# Substitutions in a minibinder against a tetratricopeptide repeat protein

The target is a tetratricopeptide repeat protein: MNTTTPFSLRLSWAQSLFERGDFRAAATALAELVDELEPATGLAAGQGSDAGMVVEAEILHGTTELRLLLARAYFHSAQFTRAETVLVRIVEEAPTDGYAHLLLGRTLQRAGRHDEAARPLALAEILGDYERPSAYGSPVDRSE

Starting minibinder: PSLEEQIERVERLLAEGKRDIDELLDKFVNGEVPDSEEIKQKFYDMIKRYLANQFELKRLKAMQ

This is the structural model for those sequences.
Amino acid sequence: MNTTTPFSLRLSWAQSLFERGDFRAAATALAELVDELEPATGLAAGQGSDAGMVVEAEILHGTTELRLLLARAYFHSAQFTRAETVLVRIVEEAPTDGYAHLLLGRTLQRAGRHDEAARPLALAEILGDYERPSAYGSPVDRSE
Amino acid sequence: PSLEEQIERVERLLAEGKRDIDELLDKFVNGEVPDSEEIKQKFYDMIKRYLANQFELKRLKAMQ
Repeated sequence: MNTTTPFSLRLSWAQSLFERGDFRAAATALAELVDELEPATGLAAGQGSDAGMVVEAEILHGTTELRLLLARAYFHSAQFTRAETVLVRIVEEAPTDGYAHLLLGRTLQRAGRHDEAARPLALAEILGDYERPSAYGSPVDRSE
Repeated sequence: PSLEEQIERVERLLAEGKRDIDELLDKFVNGEVPDSEEIKQKFYDMIKRYLANQFELKRLKAMQ
């Protein structure tokens, strides 16, 4: 798959890899998609029009969900430093996202950084919306 | 107030907000405050205020 293939098809492929448990391949595919969106997001951020603000808000929401899936792929393929990097960015941009804090805490636990995990895990509990995002896959919860 | 003074004020608010959140979070982690809806709502409001100040600081710094 390359840049001439539509974004939506490449996303579907990456999601299929994730669903099959090929998390390393899913992470590779998802990272390419995230990289394609970041320049567009940065370019739109400087515009002051109402239409520009609505488009940017929808792009940022969509990229947050895509980045969460990428972080999950890194987490499940034991790429904890990469997962942490993505998740730190997500919680900076969406600090009320309880699931993002939960995954960050779990990532730090698996990386052996237990003292650092206490705070994101507490924030996840406080925020209360930490079960799972269903939009980008199901298997983070108890069926692990 | 000058741009520099506005930035300094927001930086002070961020430092105070971070301290308050960290202190309450430490108490929560150590079991020194109850796990209640009231405490969770307080956290949520503090975090939202902190986020609003972060956006304001970014806006002000872009004007330098």

All structures and outcomes here are computed predictions, untested by experiment.

## Round 1: Leu51

The binder's Leu51, in helix 2, rests against Pro95 in a target loop. What is the predicted binding outcome of glutamate in place of Leu51?

A large improvement. Glu51 keeps the Pro95 contact and adds a hydrogen bond to target Thr96, which probably explains the gain. This variant becomes the template, the best design so far, on which the next substitution is made.

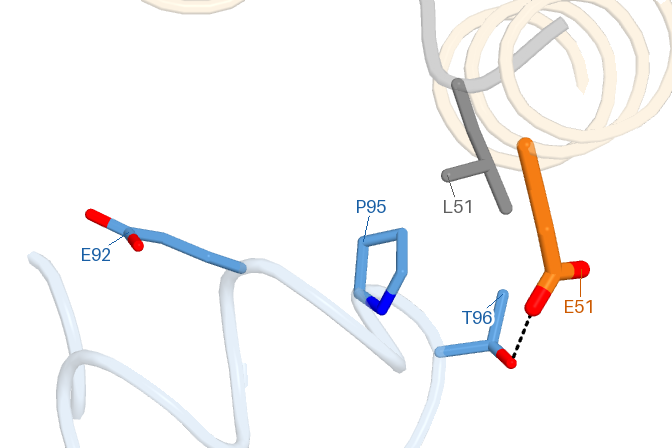
Glutamate (orange) in place of Leu51 (gray), with target Glu92, Pro95 and Thr96 in blue. In every panel, a dashed line is a polar contact in that particular model; the discussion ignores those that don't recur across predictions.

## Round 2: Lys40

The binder's Lys40, in helix 2, forms a salt bridge with target Glu125. Is predicted binding better or worse with tyrosine in place of Lys40?

Neither; it is about the same, so lysine stays. Tyr40 hydrogen-bonds to Glu125 and lies against it and target Ile126, while binder Tyr44 loses contact with target Leu127. Gains and losses may cancel.

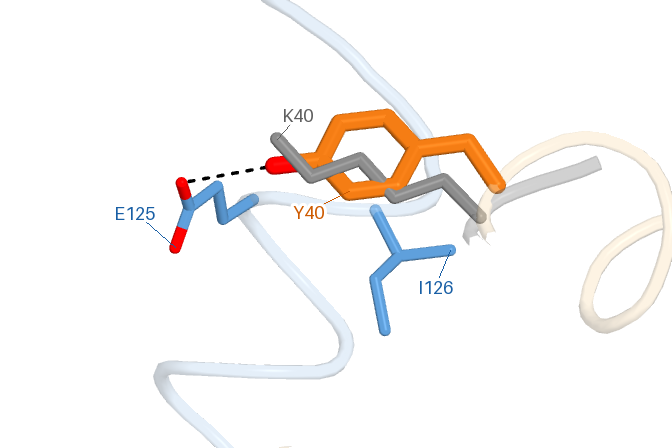
Tyrosine in place of Lys40, with target Glu125 and Ile126.

## Round 3: Leu25

In helix 1, binder Leu25 nestles against target Arg119 and Leu123. Does lysine in place of Leu25 sacrifice predicted binding strength?

Yes, a great deal, and leucine stays. The variant cannot be placed reliably on the target, so its contacts are unknown. A positive charge plausibly fits poorly beside positive Arg119 and nonpolar Leu123.

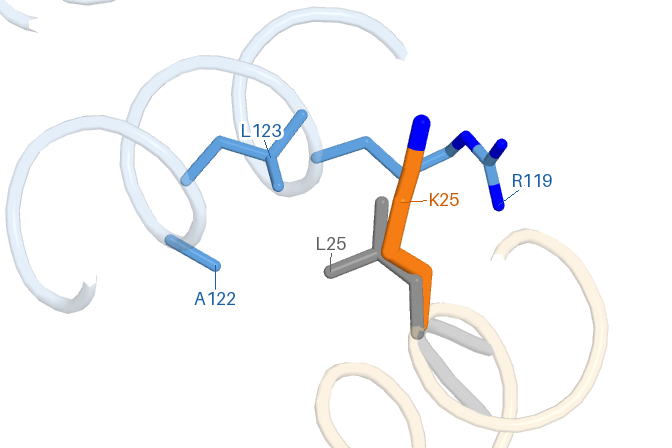
Lysine in place of Leu25, overlaid on the template's pose, with target Arg119, Ala122 and Leu123.

## Round 4: Lys58

The binder's Lys58, in helix 2, has no consistent contact with the target. With leucine in place of Lys58, would the binder be expected to hold on more firmly?

No, about as firmly as before. Leu58 only grazes target Met53, apparently too lightly to matter. The template is unchanged.

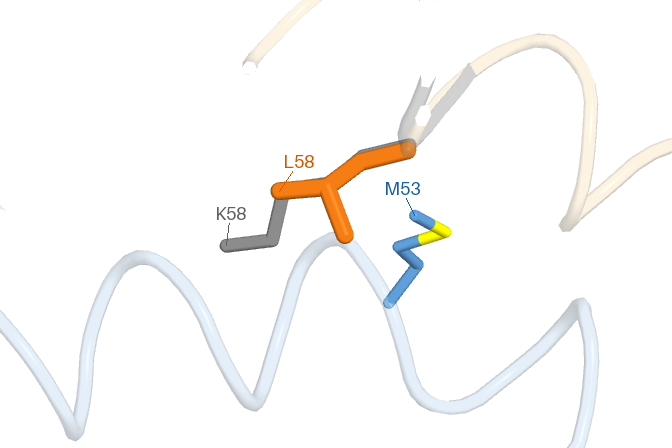
Leucine in place of Lys58, with the template overlaid on the variant's pose beside target Met53.

## Round 5: Lys40

Binder Lys40 still pairs with target Glu125. If only variants with better predicted binding merit ordering, does glutamine in place of Lys40 qualify?

It does not; predicted binding goes down, and lysine stays. Gln40 merely brushes target Glu125 and Ile126. It seems to give up the salt bridge without the compensating contacts that tyrosine makes.

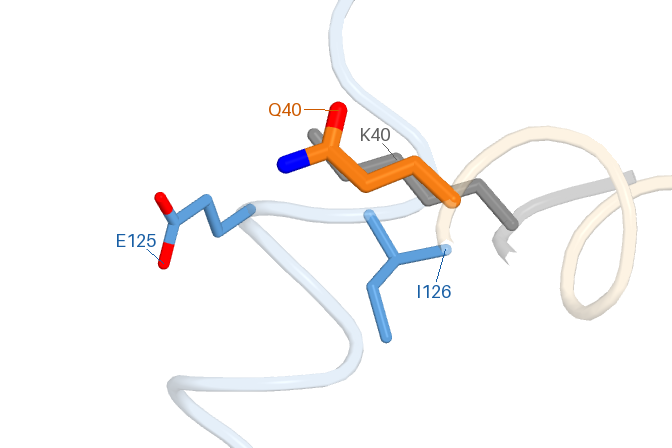
Glutamine in place of Lys40, with target Glu125 and Ile126.

## Round 6: Gln54

In helix 2, binder Gln54 hydrogen-bonds to the target's Glu92 backbone and leans on its Pro95. What does arginine in place of Gln54 do to modelled binding?

It reduces it, so glutamine stays. Arg54 keeps the hydrogen bond but loses the proline contact, suggesting that the shorter glutamine fits this loop better.

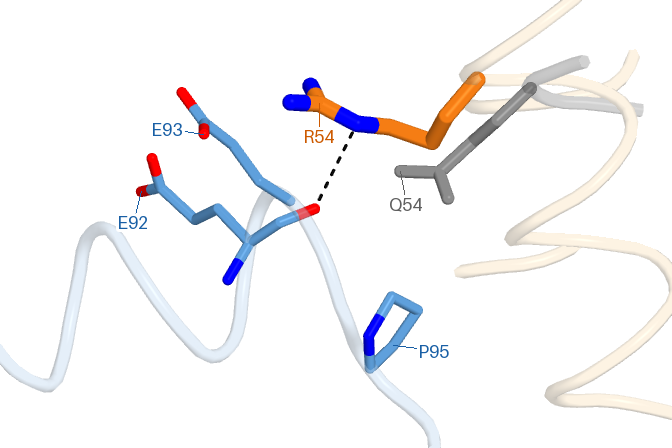
Arginine in place of Gln54, with target Glu92, Glu93 and Pro95.

## Round 7: Tyr44

Binder Tyr44, in helix 2, touches target Leu127. Is a variant with lysine in place of Tyr44 predicted to bind better or worse than the template?

Better, and Lys44 joins the template. It lies against both Ile126 and Leu127 of the target, and binder Lys40 now reaches Ile126 too. Lysine's flexible hydrocarbon stem may settle on these nonpolar residues more easily than a rigid ring.

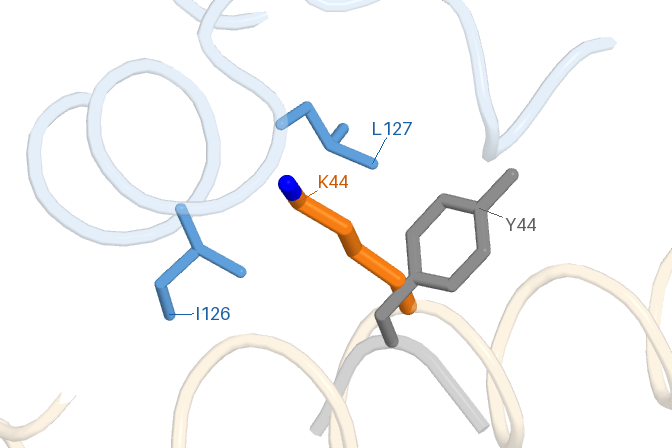
Lysine in place of Tyr44, with target Ile126 and Leu127.

## Round 8: Lys48

The binder's Lys48, in helix 2, just skims target Thr96. Does glutamate in place of Lys48 cost any predicted strength?

No, modelled strength is preserved, though without a gain the template keeps lysine. Glu48 touches Thr96 just as lightly, while binder Ile47 picks up target Leu127. Position 48 is probably too peripheral for its charge to matter.

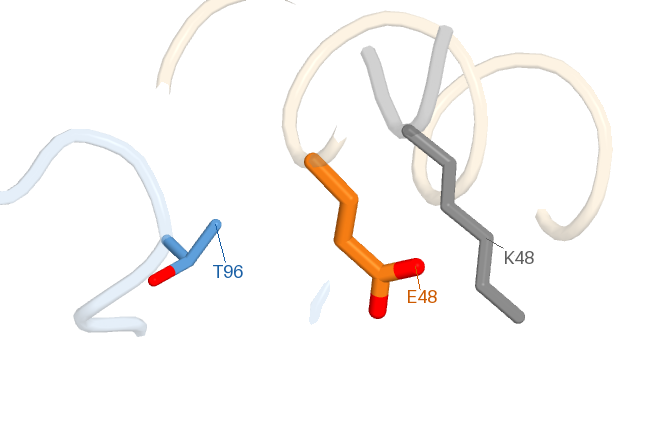
Glutamate in place of Lys48, with target Thr96.

## Round 9: Asp26

In helix 1, binder Asp26 forms a salt bridge with target Arg119. Would asparagine in place of Asp26 give a firmer predicted hold?

No, about the same, and aspartate stays. The neutral Asn26 hydrogen-bonds to Arg119, so a charge here appears dispensable.

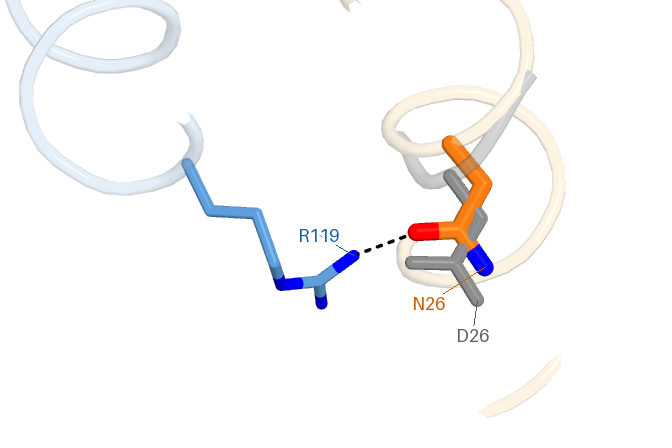
Asparagine in place of Asp26, with target Arg119.

## Round 10: Asp26

Glycine in place of Asp26 removes the binder side chain that pairs with target Arg119. Does it qualify for a budget reserved for predicted improvements?

It does not; computed binding is flat, and the template stands. Gly26 hardly reaches Arg119, but binder Asp22 gains a backbone hydrogen bond with that arginine, which may offset the loss.

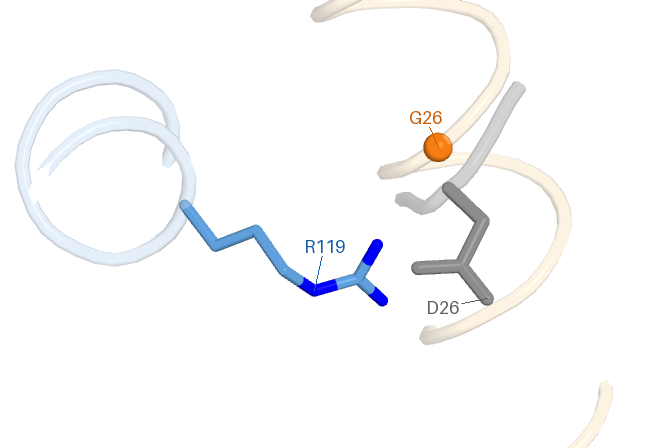
Glycine in place of Asp26, with target Arg119.

## Round 11: Val29

Binder Val29, in helix 1, sits against target Ala118 and Arg119. What is the predicted effect of tyrosine in place of Val29?

A large reduction in modelled binding, so valine stays. Tyr29 retains only the Ala118 contact, and binder Lys44 comes away from target Ile126. The ring is probably too bulky to sit well against this target helix.

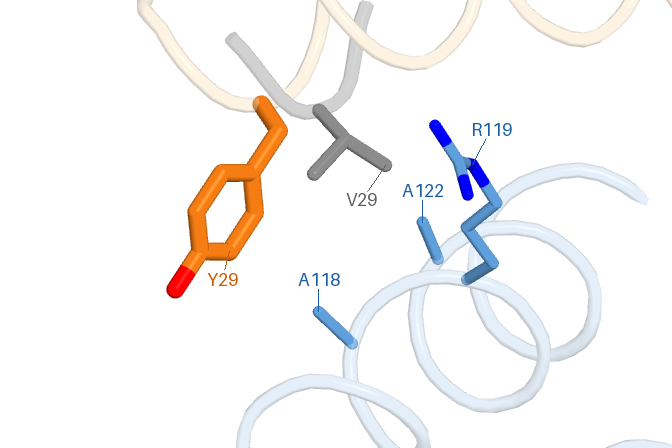
Tyrosine in place of Val29, with target Ala118, Arg119 and Ala122.

## Round 12: Phe28

The binder's Phe28, in helix 1, covers target Ala122 and Ile126. Does alanine in place of Phe28 make predicted binding better or worse?

Far worse, and phenylalanine stays. Ala28 makes no lasting target contact, and the binder shifts: its Lys40 loses the salt bridge to target Glu125, and its Tyr50 leaves target Pro95. The large nonpolar ring likely anchors the whole arrangement.

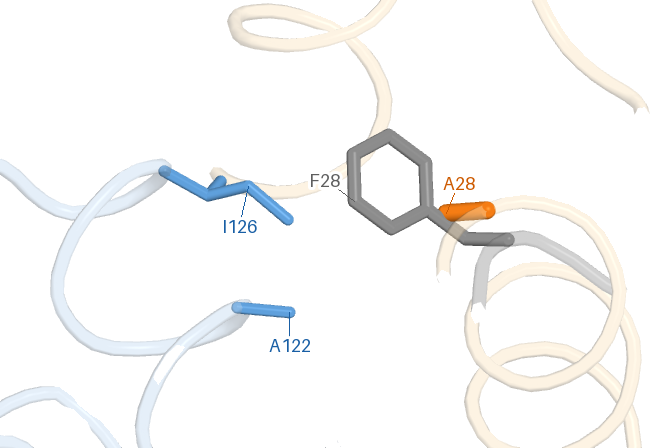
Alanine in place of Phe28, with target Ala122 and Ile126.

## Round 13: Leu25

Binder Leu25 contacts target Arg119 and Leu123. Does tyrosine in place of Leu25 give up predicted strength?

Yes, so leucine stays. Tyr25 lies against Arg119 and hydrogen-bonds to its backbone, but loses Leu123. The binder's Asp26 salt bridge also goes, and its Phe28 and Val29 part from target Ala122 and Ala118, respectively. The larger side chain seems to unseat its neighbours.

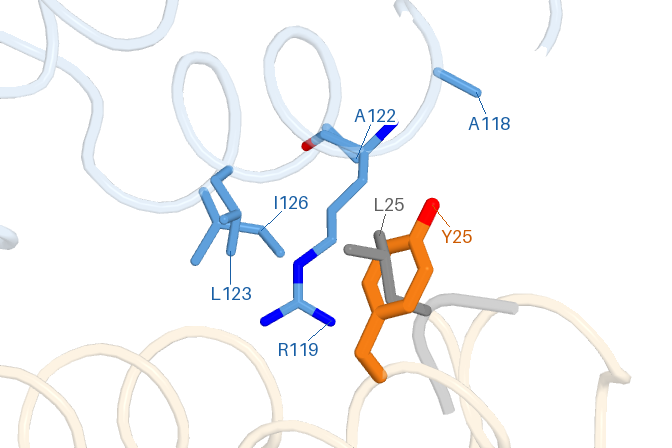
Tyrosine in place of Leu25, with target Ala118, Arg119, Ala122, Leu123 and Ile126.

## Round 14: Phe43

In helix 2, binder Phe43 presses on target Ile126. With leucine in place of Phe43, would the modelled binder hold on more firmly?

Yes, and Leu43 joins the template. It keeps the Ile126 contact. Binder Lys44 leaves Ile126 but hydrogen-bonds to the target's Leu127 backbone, and binder Glu51 gains a hydrogen bond to the target's Thr96 backbone. The smaller side chain may let helix 2 seat better.

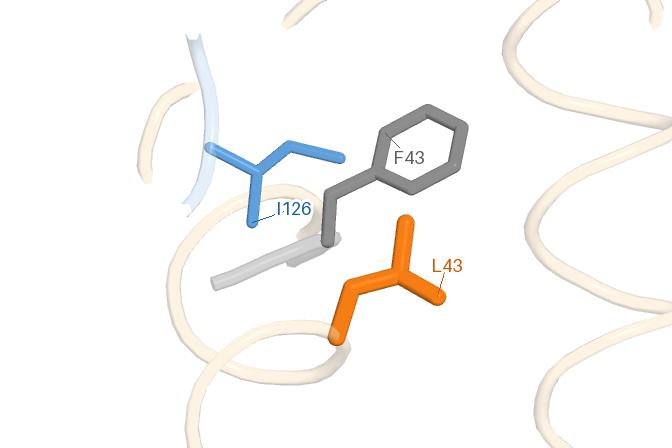
Leucine in place of Phe43, with target Ile126.

## Round 15: Val29

In this template, binder Val29 touches only target Arg119. Does leucine in place of Val29 earn an order by raising predicted binding?

No, predicted binding is level, and valine stays. Leu29 reaches target Ala118, Arg119 and Ala122, but binder Phe28 loses Ala122, perhaps an even trade.

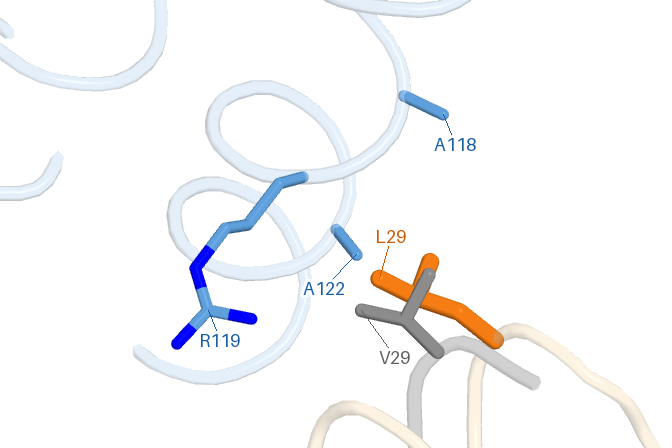
Leucine in place of Val29, with target Ala118, Arg119 and Ala122.

## Round 16: Asp26

Binder Asp26 still forms its salt bridge with target Arg119. What is the predicted outcome of asparagine in place of Asp26, now that the template carries Leu43?

No meaningful shift, so aspartate stays. A hydrogen bond to Arg119 again replaces the salt bridge, suggesting that this position remains tolerant.

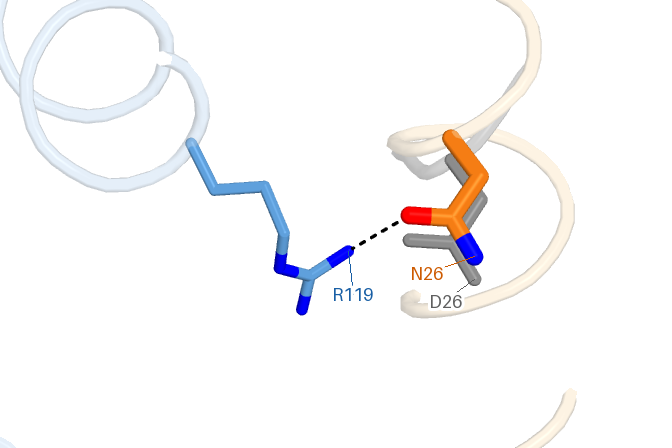
Asparagine in place of Asp26, with target Arg119.

## What the predictions favor

The best design carries Glu51, Lys44 and Leu43 and is predicted to bind far better than the start: PSLEEQIERVERLLAEGKRDIDELLDKFVNGEVPDSEEIKQKLKDMIKRYEANQFELKRLKAMQ

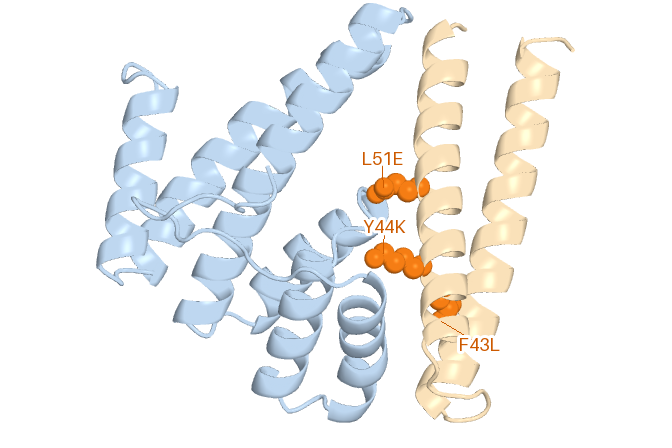
The final complex, with the target pale blue, the binder pale orange and side chains that differ from the start as orange spheres.

Against the target helix spanning Ala118 to Leu127, the predictions favor well-fitted nonpolar binder side chains: leucine at 25, phenylalanine at 28, valine or leucine at 29, and leucine at 43. Beside them, lysine does better than tyrosine at 44, and position 40 needs to engage target Glu125, as lysine or tyrosine does.

Around the target's Pro95 loop, they favor binder residues that combine packing with hydrogen bonding: Glu51 toward target Thr96, and Gln54 toward the backbone of target Glu92.

Binder positions 26, 48 and 58 tolerate the substitutions tried. The predictions argue against lysine or tyrosine at 25, alanine at 28, tyrosine at 29, glutamine at 40 and arginine at 54.